Scientist: The target is a PadR family transcriptional regulator from Methanomassiliicoccales.

Target sequence: MIGKPHMYKGNRISPSQLIMLIKLADRPMYGYELLKALREDYHGVWDPQTGAVYPALRRLQEHGLLSVENKEGKDHYSLTPEGEAWLDETLATISSEILFMSRTMEVMGRAYLARKGEVENFIPLDERSPEERLKHLWVVRDGVRNNLRMLEAHISELEGELNQ

Starting minibinder sequence: GKMTKEELLEMLEEIVRESNAIFDRYREALEEDEDFSDEARRNFIEILEGFQDLFKMRSDFFLGAIRKL

The predicted pose of the binder on its target:
């Protein structure tokens, strides 16, 4: 179940299309407003062009995920009820995947502490004693320090390769 | 009752593999996205791989620490 592509009625919904649906879920927009919002939100990462965005919007409309209304001579896009329902399910799936990966890290931390004899059961952070919160933060701190060391080592290796 | 160290490590390693399968699926979806420019596609993939690298570094830390117990 985890890792399946996002599909609607046999049509694959790409990451760019998903981003467009998410933006339009905030409020209906004209195409130029969406383009501007995307350029602002993804500055330095994605500079969307009209030649790619408008055909993608047309495909989403053809699939039944968007509706278009002519307002003041311009196309105004909104999600259909089916599009809203599909997006809600898809975001719930993405959220579950993020939570799964987050809980994996938490389980590993608890397993480490339990084997050291430092904790017996998981207790939410806001219910822990100051001592338990501090011990948990030390584990997190040590993990972050290790991640930084690994990143620095990798950067140094690549810098050495570029200087050859 | 009690799970052996080896059984615990096997369970944790399976969970890590499942997490990496999630990253692989999203990377494939980005690679196949024809509405991104080549530059945008590379940028999103680099961001995703950065998150995957941080996940790997953290999981390696805990698995290594547990193995030493």
């Amino acid at each position: 179940m985890i890792g399946k592509p996002h599909m609607y009625k046999g049509n694959r919904i790409s990451p760019s299309q998903l981003i467009m649906l998410i933006k339009l879920a905030d409020r209906p927009m004209y195409g130029y407003e969406l383009l501007k919002a995307l350029r602002e939100d993804y500055h330095g990462v994605w500079d969307p062009q009209t030649g790619a965005v408008y055909p993608a919007l047309r495909r989403l409309q053809e699939h039944g995920l968007l509706s278009v209304e002519n307002k003041e001579g311009k196309d105004h896009y909104s999600l259909t009820p089916e599009g809203e329902a599909w997006l809600d399910e898809t975001l719930a799936t993405i959220s579950s995947e993020i939570l799964f990966m987050s809980r994996t890290m938490e389980v590993m931390g608890r397993a480490y502490l339990a084997r050291k004899g430092e904790v017996e059961n998981f207790i939410p952070l806001d219910e822990r004693s100051p001592e338990e919160r501090l011990k948990h933060l030390w584990v997190v701190r040590d993990g972050v320090r290790n991640n930084l060391r690994m990143l620095e080592a990798h950067i140094s290796e690549l810098e050495g390769e570029l200087n050859q | 009752g009690k799970m052996t160290k080896e059984e615990l490590l096997e369970m944790l390693e399976e969970i890590v593999r499942e997490s990496n399968a999630i990253f692989d699926r999203y990377r494939e979806a980005l690679e196949e996205d024809e509405d991104f420019s080549d530059e945008a596609r590379r940028n999103f993939i680099e961001i995703l791989e950065g998150f995957q690298d941080l996940f790997k570094m953290r999981s390696d830390f805990f698995l290594g620490a547990i193995r030493k117990l």

All structures and shifts in binding here are predictions, not measurements.

What would you expect from applying p.Ile22Met, p.Asp33His and p.Leu63Ile to the binder?

Colleague: Expect far weaker predicted binding. Originally, Ile22 touches the target's Ile2, Glu97 and Met101, Leu63 meets its Met108, and loop residue Asp33 hydrogen-bonds to its Ser14 and Ser16. A bulkier histidine might break those bonds, but this candidate cannot be placed reliably on the target, and no single change can be blamed. The starting design remains the running best.

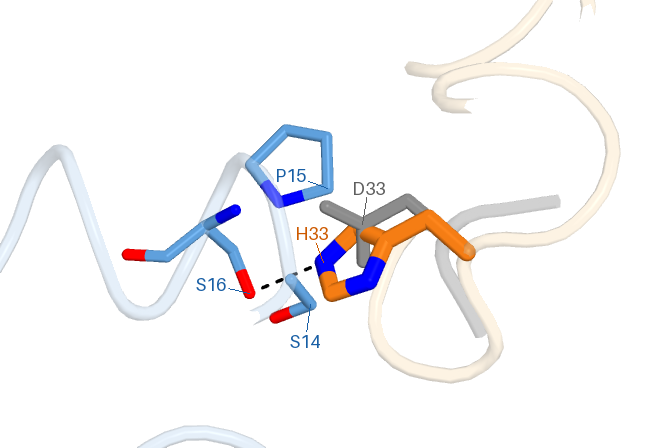
The p.Asp33His change, with the old side chain gray, the new one orange, and target Ser14, Pro15 and Ser16 blue. The close-ups each come from a single predicted structure, whose polar contacts are dashed; the description keeps to bonds found in a majority of the models.

Scientist: Assess whether p.Phe44Leu damages binding.

Colleague: It does; predicted binding suffers. Phe44, on the binder's second helix, nestles against target Ile19, Tyr42, Val45 and Trp46. Leucine reaches only Val45, so it probably leaves this hydrophobic patch underfilled.

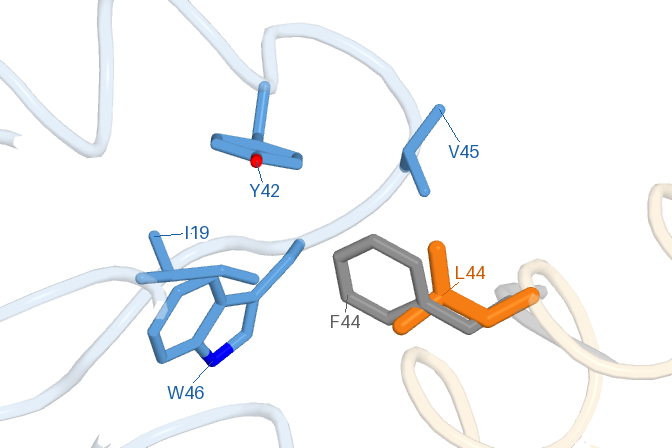
The p.Phe44Leu change beside target Ile19, Tyr42, Val45 and Trp46.

Scientist: Does p.Ile22Tyr retain, exceed or fall short of the running best's binding?

Colleague: It falls short in the prediction. From the first helix, tyrosine touches target Ile2, Glu97 and Met101 just as isoleucine does, while binder Phe55 loses Met101. The larger ring may disturb nearby packing, though the contacts don't settle that.

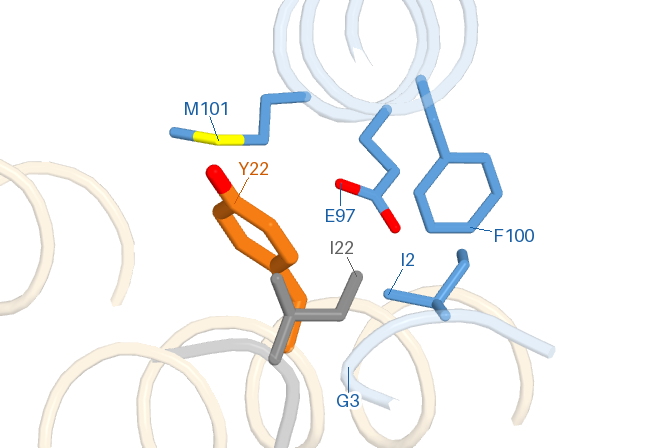
The p.Ile22Tyr change near target Ile2, Glu97, Phe100 and Met101.

Scientist: Can you tell me how binding shifts, if at all, with p.Ile15Met?

Colleague: It is predicted to shift upward. This first-helix position keeps target Phe100 and Thr104 and adds Val107, suggesting that the longer, flexible methionine reaches further along the target's helix. Binder Phe55 also trades target Met101 for Thr104. This candidate becomes the running best.

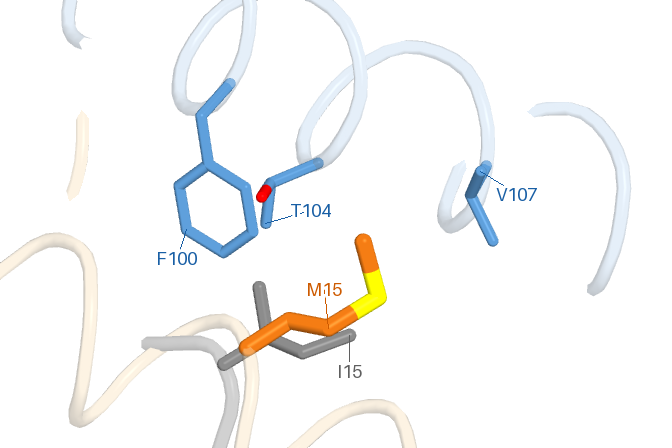
The p.Ile15Met change with target Phe100, Thr104 and Val107.

Scientist: What would you expect from p.Phe36Leu?

Colleague: Expect roughly unchanged binding. In the binder's loop, leucine keeps target Ser16 and Trp46 but loses Pro15, and binder Met15 slips off target Val107. A smaller hydrophobic group seems adequate here, but the change isn't carried forward.

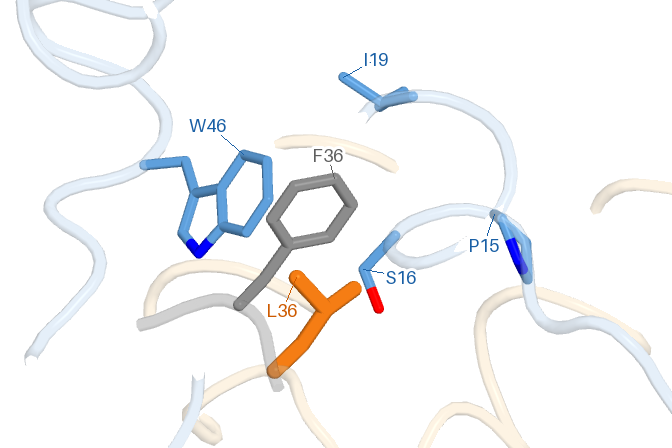
The p.Phe36Leu change among target Pro15, Ser16, Ile19 and Trp46.

Scientist: Assess whether combining p.Leu12Phe, p.Tyr26Arg and p.Arg58Glu damages binding.

Colleague: It does; computed binding weakens. On the first helix, Phe12 adds target Ala111, and Arg26 forms a salt bridge with target Glu97 but gives up tyrosine's hydrogen bond to His6. On the second, Glu58 keeps target Met105 and a hydrogen bond to Asn147 but loses Val140. Binder Met15 also loses target Val107. The losses may outweigh the gains, but the effects can't be separated.

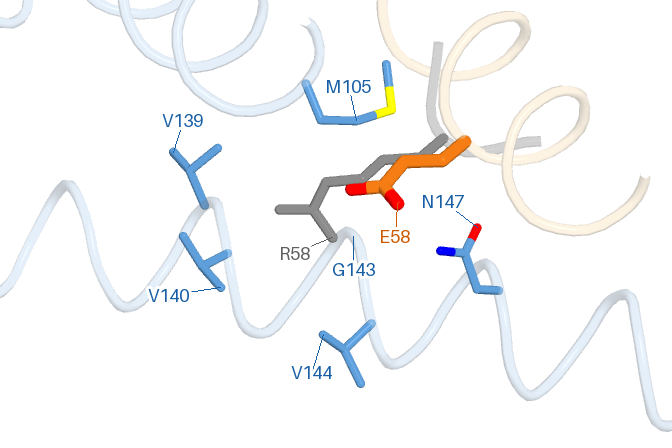
The p.Arg58Glu change near target Met105, Val140 and Asn147.

Scientist: Determine whether p.Leu30Phe retains, exceeds or falls short of the running best's binding.

Colleague: It retains it, as modelled. Late in the first helix, either side chain rests on target Pro15, so the ring apparently finds little extra to cover. Leu30 stays.

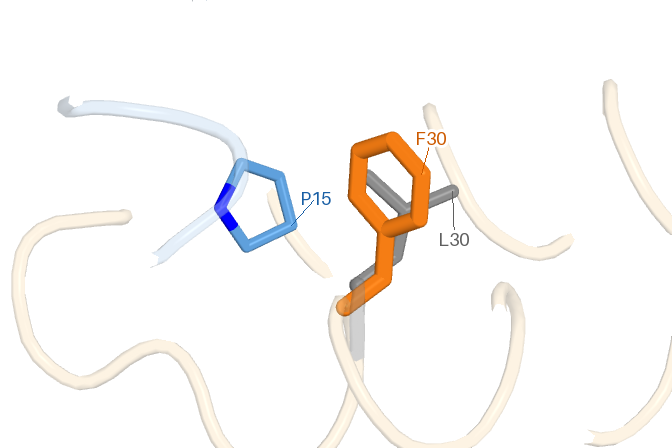
The p.Leu30Phe change beside target Pro15.

Scientist: How does binding shift, if at all, with p.Phe36Leu, p.Arg58Gln and p.Phe62Tyr?

Colleague: Predicted binding hardly shifts. Leu36 again loses target Pro15, while Gln58 loses target Val140 but still meets Met105 and hydrogen-bonds to Asn147. On the second helix, Tyr62 keeps target Met108, Gly109 and Val139 but leaves Tyr112. New packing by binder Phe55 and Leu63 may compensate. None of these changes is kept.

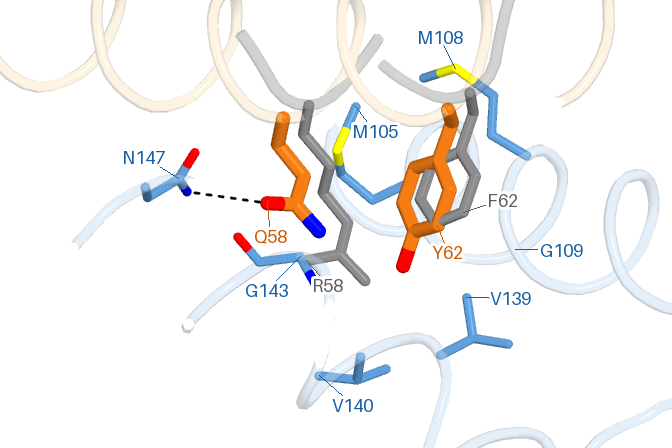
The p.Phe62Tyr and p.Arg58Gln changes with target Met105, Met108, Gly109, Val139 and Asn147.

Scientist: What would you expect if p.Glu32Gln were applied?

Colleague: Expect about the same binding. Glu32, ending the first helix, forms a salt bridge with target Arg12, which neutral glutamine only grazes. The bridge seems to contribute little, perhaps because water competes for both charges. Glu32 stays.

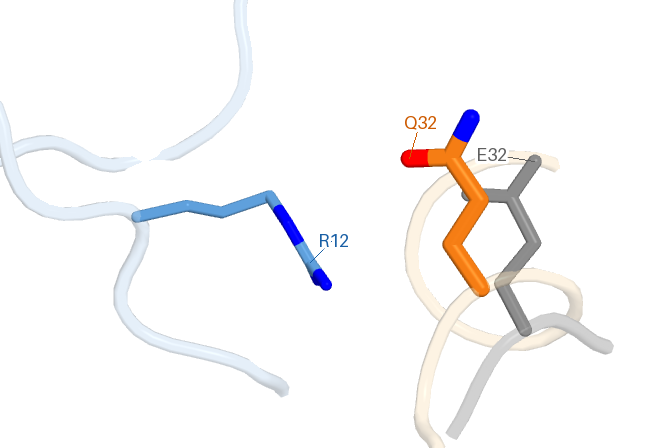
The p.Glu32Gln change next to target Arg12.

Scientist: Assess whether p.Leu12Trp, p.Phe36Thr and p.Phe44Trp together damage binding.

Colleague: They do; modelled binding suffers. Trp12 keeps target Met108, but both it and binder Met15 lose Val107. Thr36 trades phenylalanine's packing for a hydrogen bond to target Trp46, while Trp44 keeps the same partners as Phe44. Crowding at position 12 or lost hydrophobic cover at 36 could be responsible, but neither is isolated.

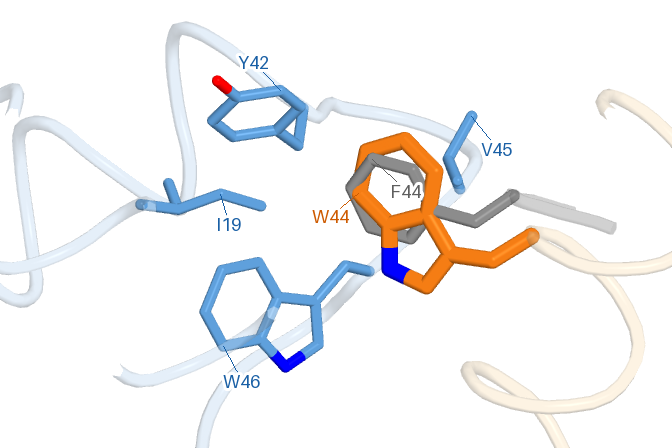
The p.Phe44Trp change against target Ile19, Tyr42, Val45 and Trp46.

Scientist: Does p.Ser59Ala retain, exceed or fall short of the running best's binding?

Colleague: It is predicted to retain it. Both small side chains fit against target Met108 from the second helix, so the hydroxyl looks dispensable. The running best keeps Ser59.

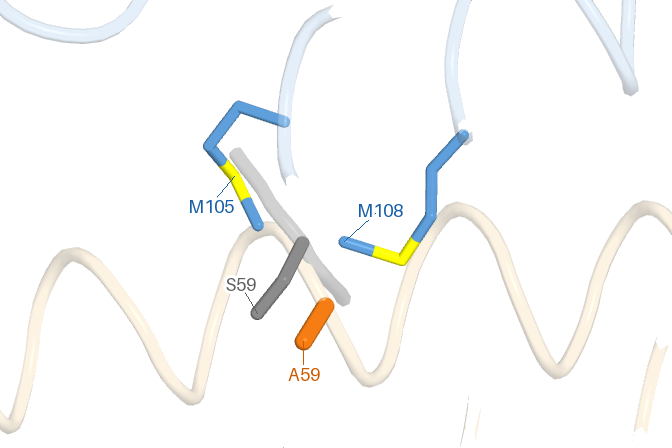
The p.Ser59Ala change near target Met105 and Met108.

Scientist: Could you tell me how binding shifts, if at all, with p.Phe55Lys?

Colleague: It shifts downward in the prediction. Phe55, on the second helix, lies against target Thr104 and Met105, and lysine holds only Met105. Replacing a broad ring with a charged chain probably costs packing and puts a charge in largely nonpolar surroundings.

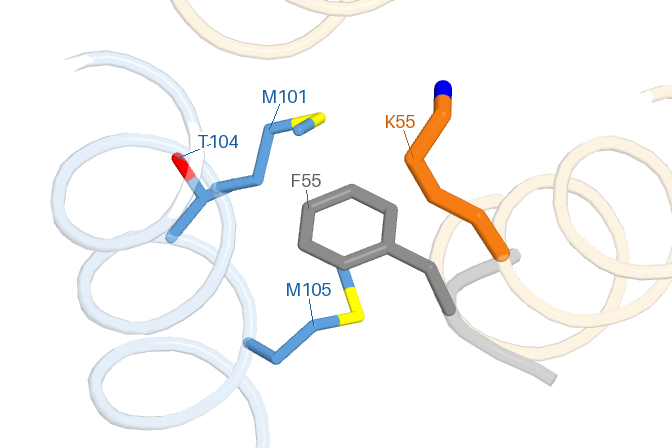
The p.Phe55Lys change with target Met101, Thr104 and Met105.

Scientist: What would you expect from p.Glu32Arg?

Colleague: Expect roughly unchanged binding. The salt bridge to target Arg12 gives way to neighbouring positive charges, which would ordinarily repel. Together with the glutamine result, this suggests that charge matters little at binder position 32. The change isn't adopted.

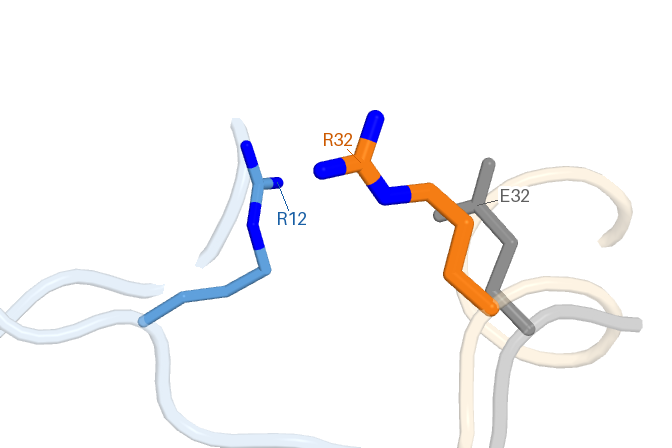
The p.Glu32Arg change beside target Arg12.

Scientist: Assess whether p.Leu8Glu, p.Ala29Gly and p.Arg58Gln together damage binding.

Colleague: They don't; predicted binding improves. Early in the first helix, Glu8 keeps target Ala111 and replaces leucine's packing against Arg115 with a salt bridge. Further along, Gly29 only brushes target Pro15. Gln58 keeps target Met105 but loses the hydrogen bonds to Val140 and Asn147. The backbone of binder Met3 also gains a hydrogen bond to target Arg115. Polar partners for that arginine are a plausible benefit, but no change can take sole credit. All three enter the running best.

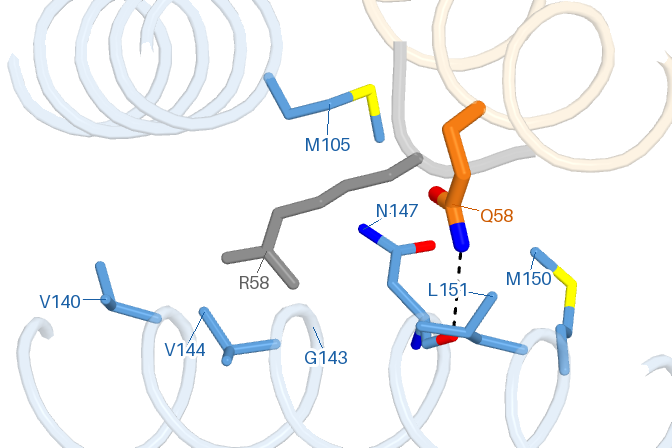
The p.Arg58Gln change near target Met105, Val140 and Asn147.

Scientist: Determine whether p.Met15Glu retains, exceeds or falls short of the running best's binding.

Colleague: It falls short, as computed. Glutamate still touches target Phe100 and Thr104 but misses Val107. As with isoleucine, shorter reach may matter, and a carboxylate is also costly to bury against a nonpolar surface. Met15 stays.

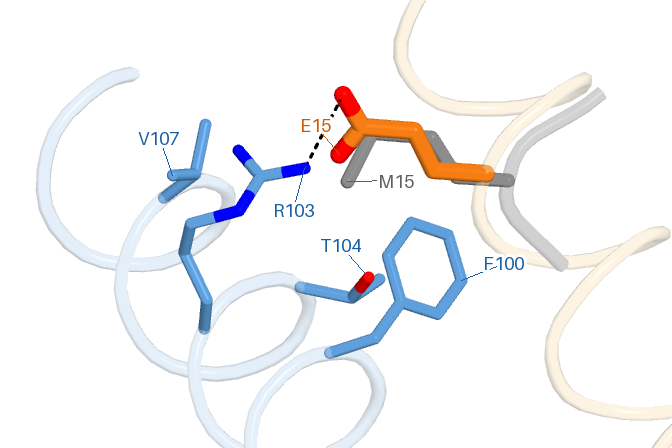
The p.Met15Glu change with target Phe100, Arg103, Thr104 and Val107.

Scientist: How does binding shift, if at all, with p.Leu12Met?

Colleague: Predicted binding shifts upward. Met12 keeps target Val107 and Met108 and adds Ala111, which binder Glu8 releases. Binder Met15 gains target Arg103, although binder Met3 loses its bond to Arg115. Phenylalanine also reaches Ala111, in a combination predicted to bind more weakly, so methionine's flexibility may matter alongside its reach. This becomes the running best.

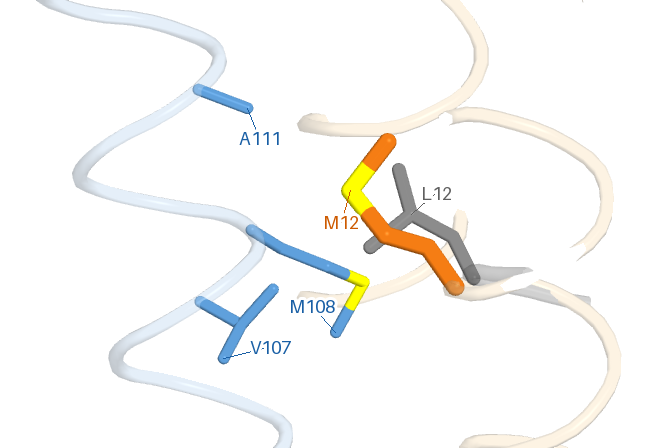
The p.Leu12Met change against target Val107, Met108 and Ala111.

Scientist: What would you expect from p.Glu18Met?

Colleague: Expect much the same binding. Either side chain leans on target Phe100 from the first helix, and methionine finds no new partner, so a more hydrophobic residue seems to offer little here. Glu18 stays.

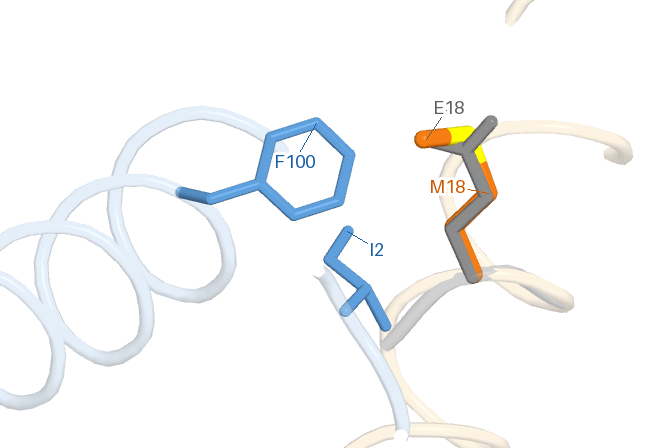
The p.Glu18Met change near target Ile2 and Phe100.

Scientist: Which design is best overall?

Colleague: The one carrying p.Leu8Glu, p.Leu12Met, p.Ile15Met, p.Ala29Gly and p.Arg58Gln. It is predicted to bind far better than the starting design, with a confidently modelled interface.

Its sequence: GKMTKEEELEMMEEMVRESNAIFDRYREGLEEDEDFSDEARRNFIEILEGFQDLFKMQSDFFLGAIRKL

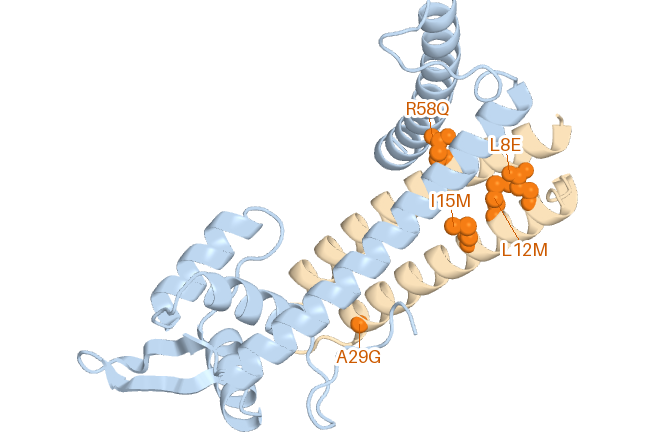
The whole final complex, with the target pale blue, the binder pale orange and side chains that differ from the start as orange spheres.

Scientist: What does this target want from a binder?

Colleague: The predictions favor flexible hydrophobic side chains along the target helix running through Phe100, Val107, Met108 and Ala111. Methionines at binder positions 12 and 15 have the clearest support, since each helps as a single change. They also favor keeping Ile22 against target Met101, aromatic Phe55 against target Thr104 and Met105, and Phe44 in the patch around target Tyr42 and Trp46.

Among polar contacts, binder Glu8 pairs with target Arg115, though its benefit is seen only alongside Gly29 and Gln58. Binder Asp33 retains its hydrogen bonds to target Ser14 and Ser16 and seems prudent to preserve, though it is never changed alone. Binder positions 18, 30, 32, 36 and 59 each tolerate substitution without a clear gain.

The predictions argue against a charge like Glu15 or Lys55 on the binder's hydrophobic face, shrinking Phe44 to leucine, and enlarging Ile22 to tyrosine.